Side-chain swaps in a minibinder against a host attachment protein

The starting design was a 92-residue minibinder that lay with its second and fourth helices against the target, a host attachment protein from Alphaproteobacteria. Nothing here was measured at the bench; structures and binding effects alike are computational predictions.

Target sequence: MKPIRTLVVVAGEESARFFLNEGVGKGLRALCDLSARQFSDAKVDYSDRPGRQTGGPGGTARHGFDPHDSVDEQERARFARRVTEALDQEWAEARPDRLVVAAPAKMLGLLRGLIRGAPAAALHADLAKDLVNVPVHDLPGHFADVLPL

Starting design: PSEEELEELAKEKAKSLGATAELHFAISKGVMKELGMDPEEKKIGFRVHMEVIEEAKEKGGVDAISATEFRREFAKRAMKKLKKYRAERENQ

Co-folded model of the target and the binder:
Amino acid sequence: MKPIRTLVVVAGEESARFFLNEGVGKGLRALCDLSARQFSDAKVDYSDRPGRQTGGPGGTARHGFDPHDSVDEQERARFARRVTEALDQEWAEARPDRLVVAAPAKMLGLLRGLIRGAPAAALHADLAKDLVNVPVHDLPGHFADVLPL
Amino acid sequence: PSEEELEELAKEKAKSLGATAELHFAISKGVMKELGMDPEEKKIGFRVHMEVIEEAKEKGGVDAISATEFRREFAKRAMKKLKKYRAERENQ
């Protein structure tokens, strides 16, 4: 009987950690880490330039609004896309049976909208927790109710 | 209705409810594959899926239910009905 293999994604607002669990009681093997600072091209125009893409529906880009929350939301969305790209890569390479994702609520909401295909069909559990700074030895306790590590 | 008609109905409902509902629809199909459902059995699966979605809509919206909670509830109901269906088929 082959053990069930699980890709475990622990994402925060600015970093993410990817692990593989190779069966009950086998713990977590690190695959890769991501940092939002690795994608520094996020230094694009803030929303005080409303006419940048004037051909869009409704033509409402002329408002000139520049809320700080909008910049943070754009950065979170960009990082969520990078996490999803890495998730798809690790999924293809490791060929696991299941997916488990832990992330803060806003990041998790974005990831729910981005996860597609086989990883989505295999999503075993999600946790609305920021676990990115938890030492790997302490992570199993946080997953105990959904994934015995 | 056919398995294809029920799948299309569940898919269209998921599209109308947004990204979380589309994820839950993908989860349900994944569970049905894990359970080895044939096309007749998938009719059970899609009906259970839509029941869980309708209850979530009534209790606070589809976005309020986690993938963990949705998968657990769907799998529980689908397994129960599937076991009953298979048992009845064996007695025929």

From binder helix 2, Leu23 rested against target Arg112, Ala120 and Leu123, with Ala26 on target Ala120 and Ile27 on target Leu123. From helix 4, Ala67 touched target Leu123 and Asp126, Thr68 met target Ala125, and Arg71 lay against target His124. Both Ala67 and Thr68 hydrogen-bonded to Asp126, which sits in a target strand.

Round 1. Swapping Glu22 to Leu in binder helix 2 gave a predicted loss. The glutamate had only grazed target Arg116, yet with leucine the binder could not be placed reliably. Removing a negative charge near that arginine may have cost some attraction.

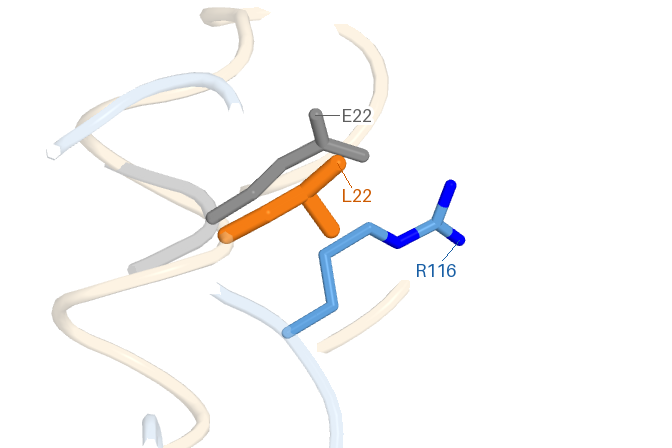
Glu22 to Leu near target Arg116, with the old side chain gray, the new one orange and the target residue blue. Dashes in these pictures mark polar contacts in a single prediction; a bond that most other predictions lack is treated as absent in the text.

Round 2. Thr68 to Leu, in helix 4, was strongly disfavored by the calculation. Threonine had hydrogen-bonded to both the backbone and the side chain of target Asp126. Leucine is bulkier and has no hydroxyl, which probably explains why no dependable binding mode emerged.

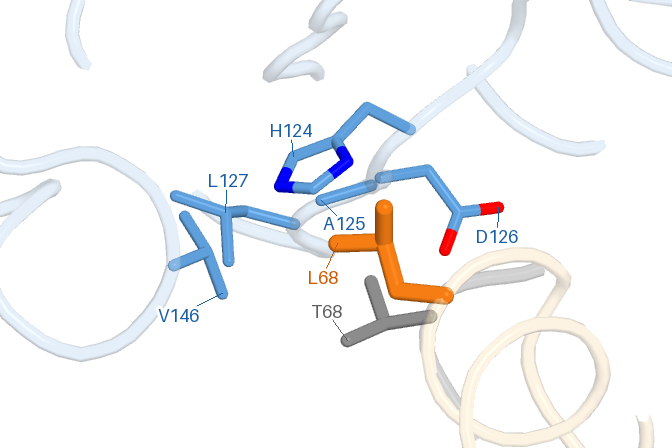
Thr68 to Leu, overlaid on the earlier pose, with target His124, Ala125 and Asp126.

Round 3. Next door, Ala67 to Arg brought a large predicted loss. The alanine had sat against target Leu123 and Asp126, close enough for its backbone to bond to the latter. The variant's placement was uncertain, and I suspect so close an approach leaves no room for arginine.

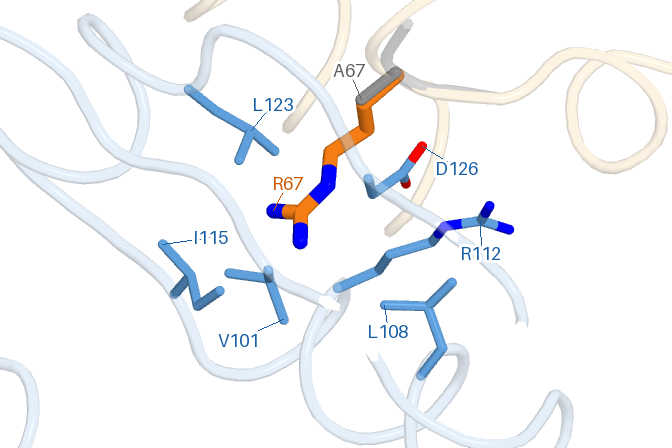
Ala67 to Arg, overlaid on the earlier pose, with target Arg112, Leu123 and Asp126.

Round 4. Ala75 to Lys, farther along helix 4, produced a large predicted gain and was carried into the working design. Neither residue made a lasting contact with the target, although binder Ala19 now settled against target Gly113. The contacts do not really explain the gain, which may reflect an indirect effect of charge or helix positioning.

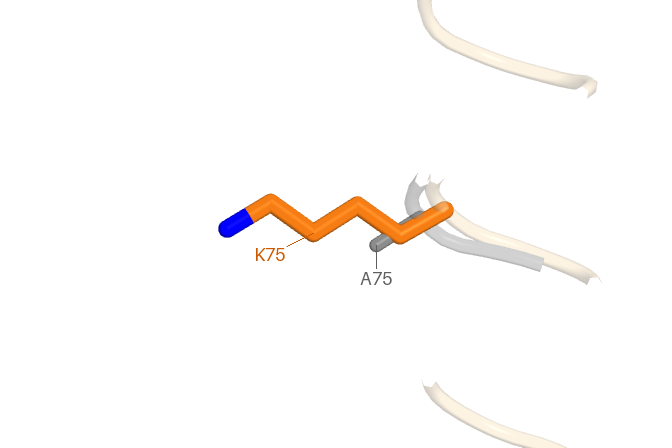
Ala75 to Lys, with no target residue near enough to be drawn.

Round 5. With Lys75 in place, the calculation strongly disfavored Ala26 to Asn. This helix 2 alanine had met target Ala120, a pairing of two very small nonpolar side chains. A larger, polar amide is presumably hard to accommodate there, and the modelled complex became ill defined.

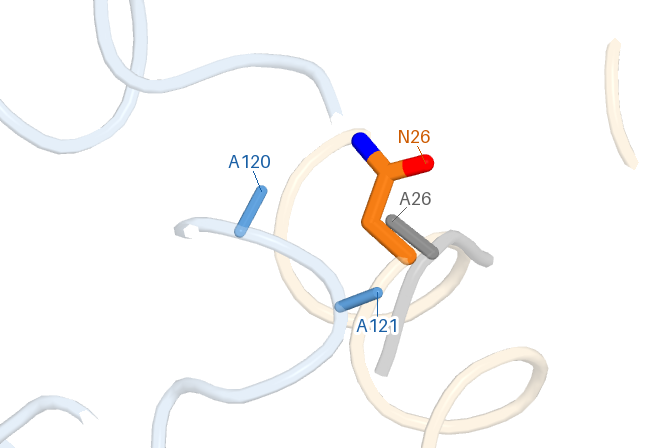
Ala26 to Asn beside target Ala120 and Ala121.

Round 6. A large predicted loss followed the swap of Arg71 to Leu in helix 4. Arginine had leaned on target His124, whereas the variant had no trustworthy placement. Leucine gives up reach, charge and hydrogen-bond donors together, so any of these could have mattered.

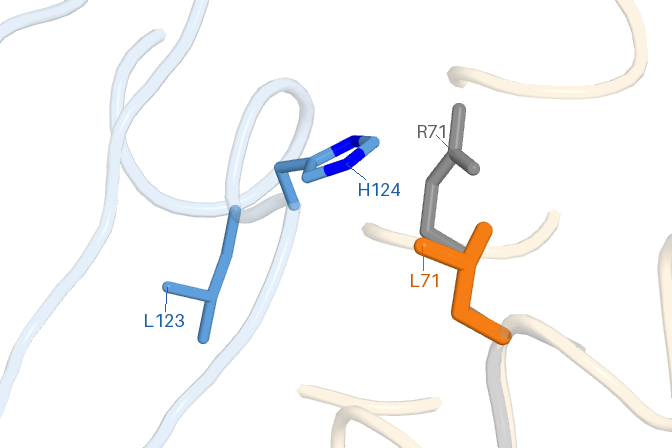
Arg71 to Leu, superposed on the earlier pose, with target Leu123 and His124.

Round 7. At the same position, Arg71 to Glu was heavily disfavored. The binder's position was again unresolved, so the contact with target His124 could not be assessed. Glutamate is polar but shorter and oppositely charged, which suggests that polarity alone cannot stand in for arginine.

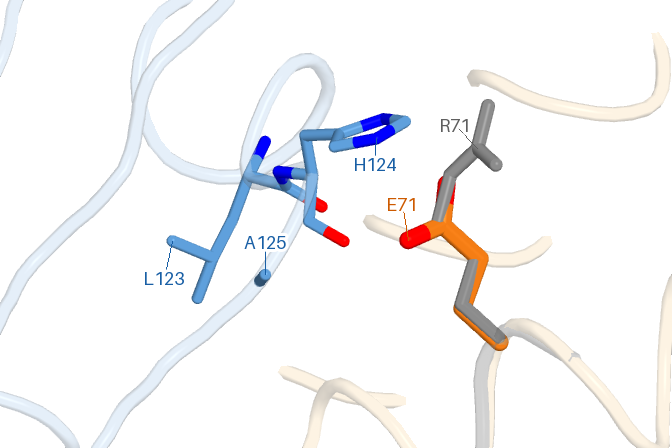
Arg71 to Glu, superposed on the earlier pose, with target Leu123, His124 and Ala125.

Round 8. Changing Thr68 to Lys led to a large predicted loss. One might expect lysine to pair with target Asp126, but no convincing complex formed. Taken with the leucine result, this points to a need for a short side chain that can hydrogen-bond right beside the target strand.

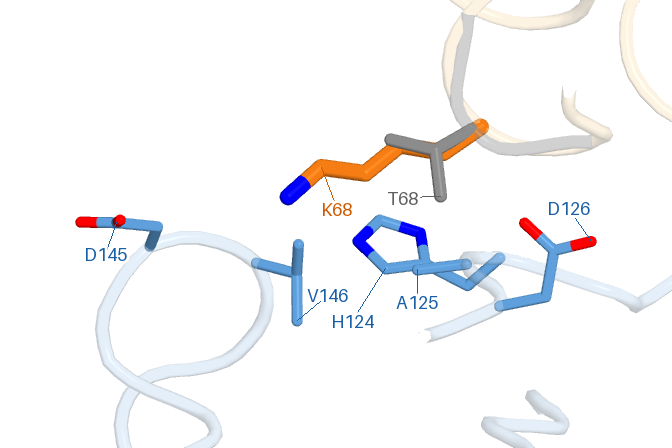
Thr68 to Lys, laid over the earlier pose, with target Ala125, Asp126 and Asp145.

Round 9. Gly30 to Ala, in helix 2, was strongly disfavored by the calculation. Glycine had just brushed target Ala121, and adding a methyl group left the binding mode in doubt. Alanine usually suits a helix better than glycine, so lack of space is a plausible cause.

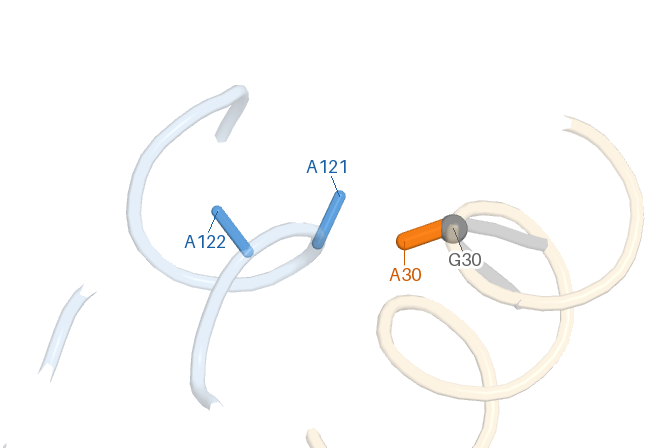
Gly30 to Ala, laid over the earlier pose, with target Ala121 and Ala122.

Round 10. For Leu23 to Ile, the predicted loss was large. Leucine had nestled among target Arg112, Ala120 and Leu123, but its isomer gave no reliable arrangement. The two are similarly hydrophobic, so shape was the likely problem: isoleucine branches next to the backbone and would fill this spot differently.

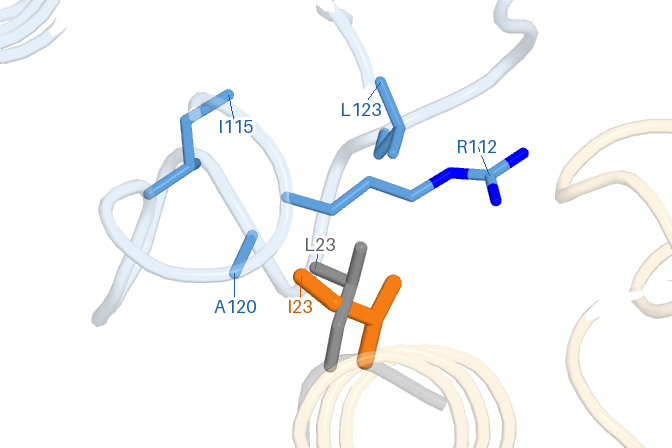
Leu23 to Ile among target Arg112, Ile115, Ala120 and Leu123.

Round 11. His24 to Tyr, also in helix 2, was strongly favored by the calculation and joined Lys75 in the working design. Histidine had made no persistent contact, while tyrosine lightly touched target Arg112. Its larger ring may reach the arginine more easily, though so faint a contact hardly accounts for the size of the gain.

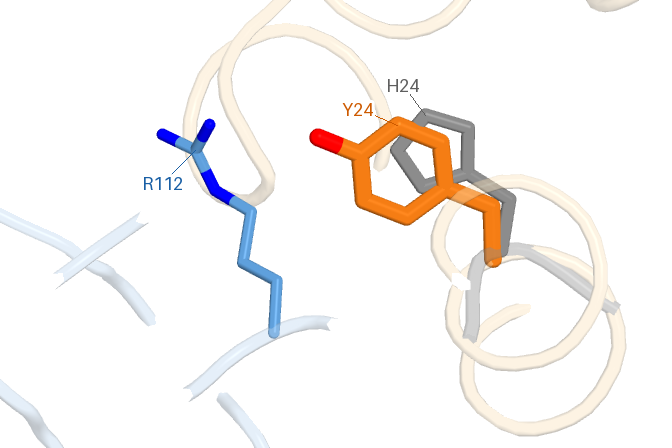
His24 to Tyr near target Arg112.

Round 12. Against this new working design, Leu23 to Phe gave a predicted loss. Phenylalanine kept all of leucine's partners and added target Ile115. Binder Tyr24 also pressed more firmly on target Arg112, and binder Arg71 hydrogen-bonded to the backbone of target Leu123. These extra contacts leave the loss unexplained, though fitting the ring may have introduced strain.

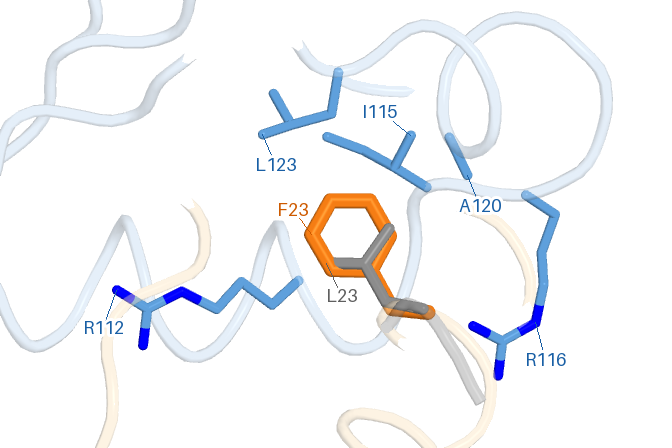
Leu23 to Phe among target Arg112, Ile115, Arg116, Ala120 and Leu123.

Round 13. The calculation heavily disfavored Arg71 to Met. Methionine still lay against target His124, as arginine had. A long, flexible chain could therefore preserve the contact, and I infer that arginine's charged, hydrogen-bonding tip supplied something beyond packing.

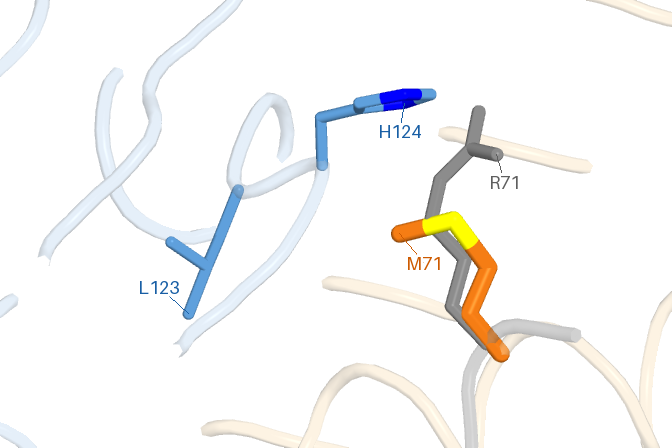
Arg71 to Met beside target Leu123 and His124.

Round 14. Arg71 to Leu, repeated now that Tyr24 was present, again brought a large predicted loss. This time the complex was well enough defined to show leucine against target His124. Every replacement tried here removed the positive guanidinium group, which seems the simplest common explanation.

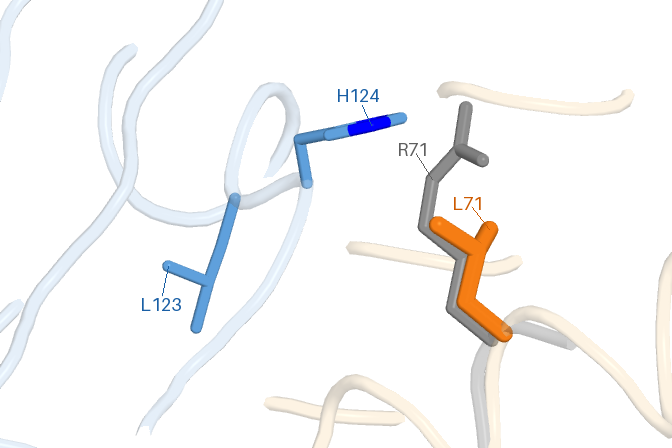
Arg71 to Leu beside target Leu123 and His124.

Round 15. Swapping Tyr24 to Leu was disfavored by the calculation. The light touch on target Arg112 disappeared, and a new hydrogen bond from the backbone of binder Ile65 to that arginine evidently did not compensate. Leucine may lack the reach or flat face that tyrosine offers.

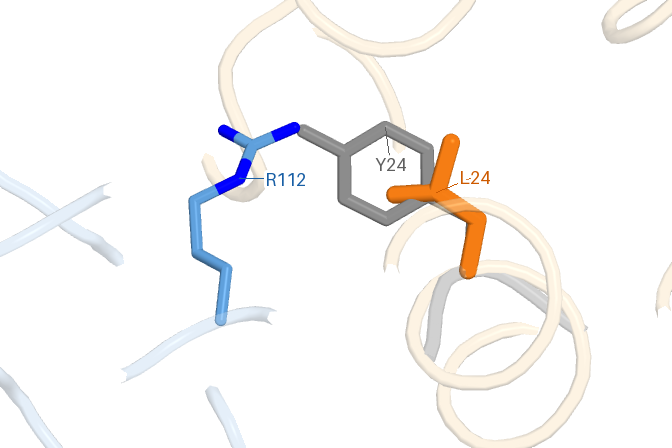
Tyr24 to Leu near target Arg112.

Round 16. Leu23 to Tyr resulted in a large predicted loss. Tyrosine kept target Arg112 and Leu123, traded Ala120 for Ile115 and hydrogen-bonded to Asp126, while binder Glu22 came to rest on target Arg116. However, binder Ala67 left target Leu123, and binder Thr68 lost part of its hydrogen bonding to Asp126. The new hydroxyl may have competed with helix 4 for that aspartate, which would explain why tyrosine fared worse than phenylalanine.

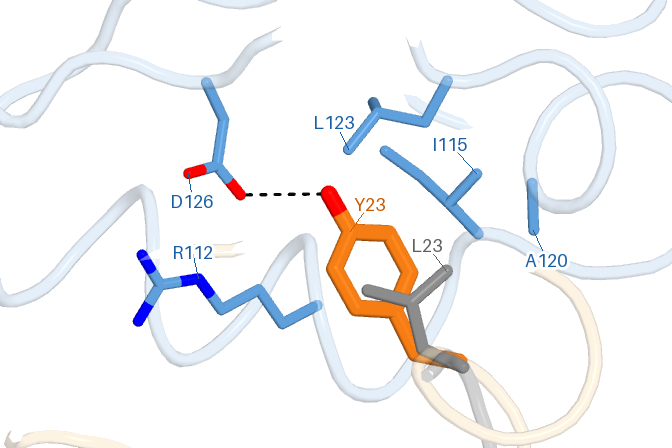
Leu23 to Tyr among target Arg112, Ile115, Ala120, Leu123 and Asp126.

Round 17. Leu23 to Val was strongly disfavored. No clear binding geometry remained where leucine had bridged target Arg112, Ala120 and Leu123. Valine shares isoleucine's early branch and is smaller still, so it probably could not span that patch.

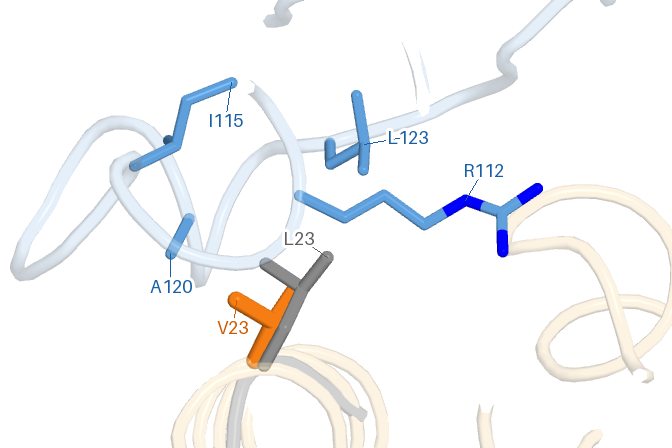
Leu23 to Val among target Arg112, Ile115, Ala120 and Leu123.

Round 18. With Tyr24 to Val came a large predicted loss. Tyrosine had just reached target Arg112, and the valine variant could not be positioned with any certainty. Valine is shorter than leucine and less comfortable in a helix, either of which might explain its heavier penalty.

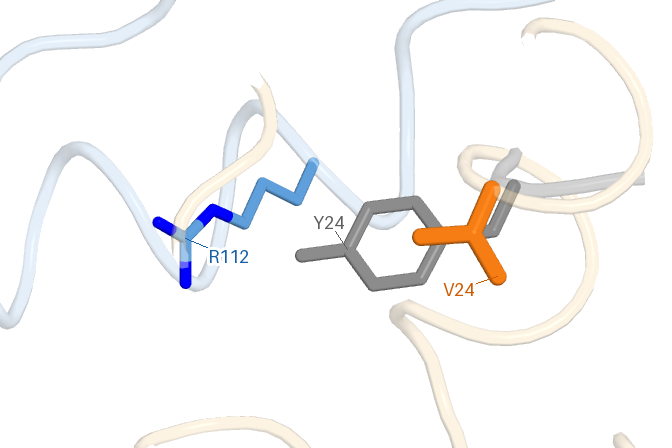
Tyr24 to Val near target Arg112.

The best design was the one from round 11, carrying His24 to Tyr and Ala75 to Lys, and it showed a large predicted gain over the start. Its confidently modelled interface retained the original contacts, with binder Ala19 now against target Gly113 and binder Glu22 in a salt bridge with target Arg116.

Final design: PSEEELEELAKEKAKSLGATAELYFAISKGVMKELGMDPEEKKIGFRVHMEVIEEAKEKGGVDAISATEFRREFKKRAMKKLKKYRAERENQ

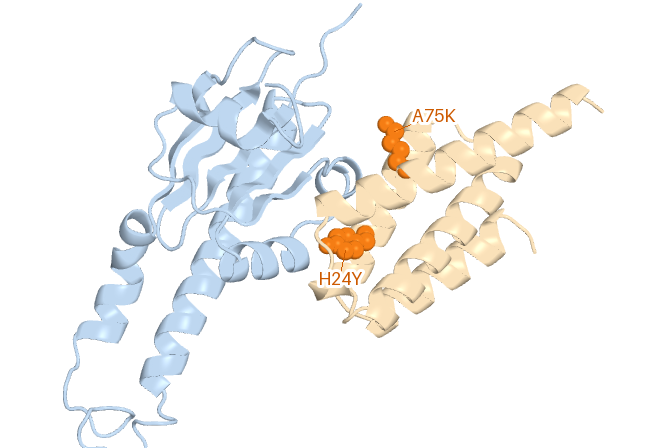
The final complex, with the target pale blue, the binder pale orange and the swapped side chains Tyr24 and Lys75 as orange spheres.

For this target, the predictions favor a close-fitting core around target Ala120, Leu123 and Asp126. On binder helix 2, that means leucine at 23 in preference to beta-branched or aromatic residues, and very small residues at 26 and 30. Ile27 also contributed nonpolar packing but was never varied. On helix 4, they favor alanine at 67, threonine at 68 to hydrogen-bond with target Asp126, and arginine at 71 beside target His124.

Around that core, the predictions favor glutamate at binder position 22 near target Arg116, tyrosine at 24 near target Arg112, and lysine at 75, whose role remained unclear. Both gains arose at positions that began without a stable target contact, so such sites are worth exploring. The calculation argues against adding bulk where the helices approach the target closely, removing the charges at 22 and 71, or gaining new contacts at the expense of the existing hydrogen bonds to target Asp126.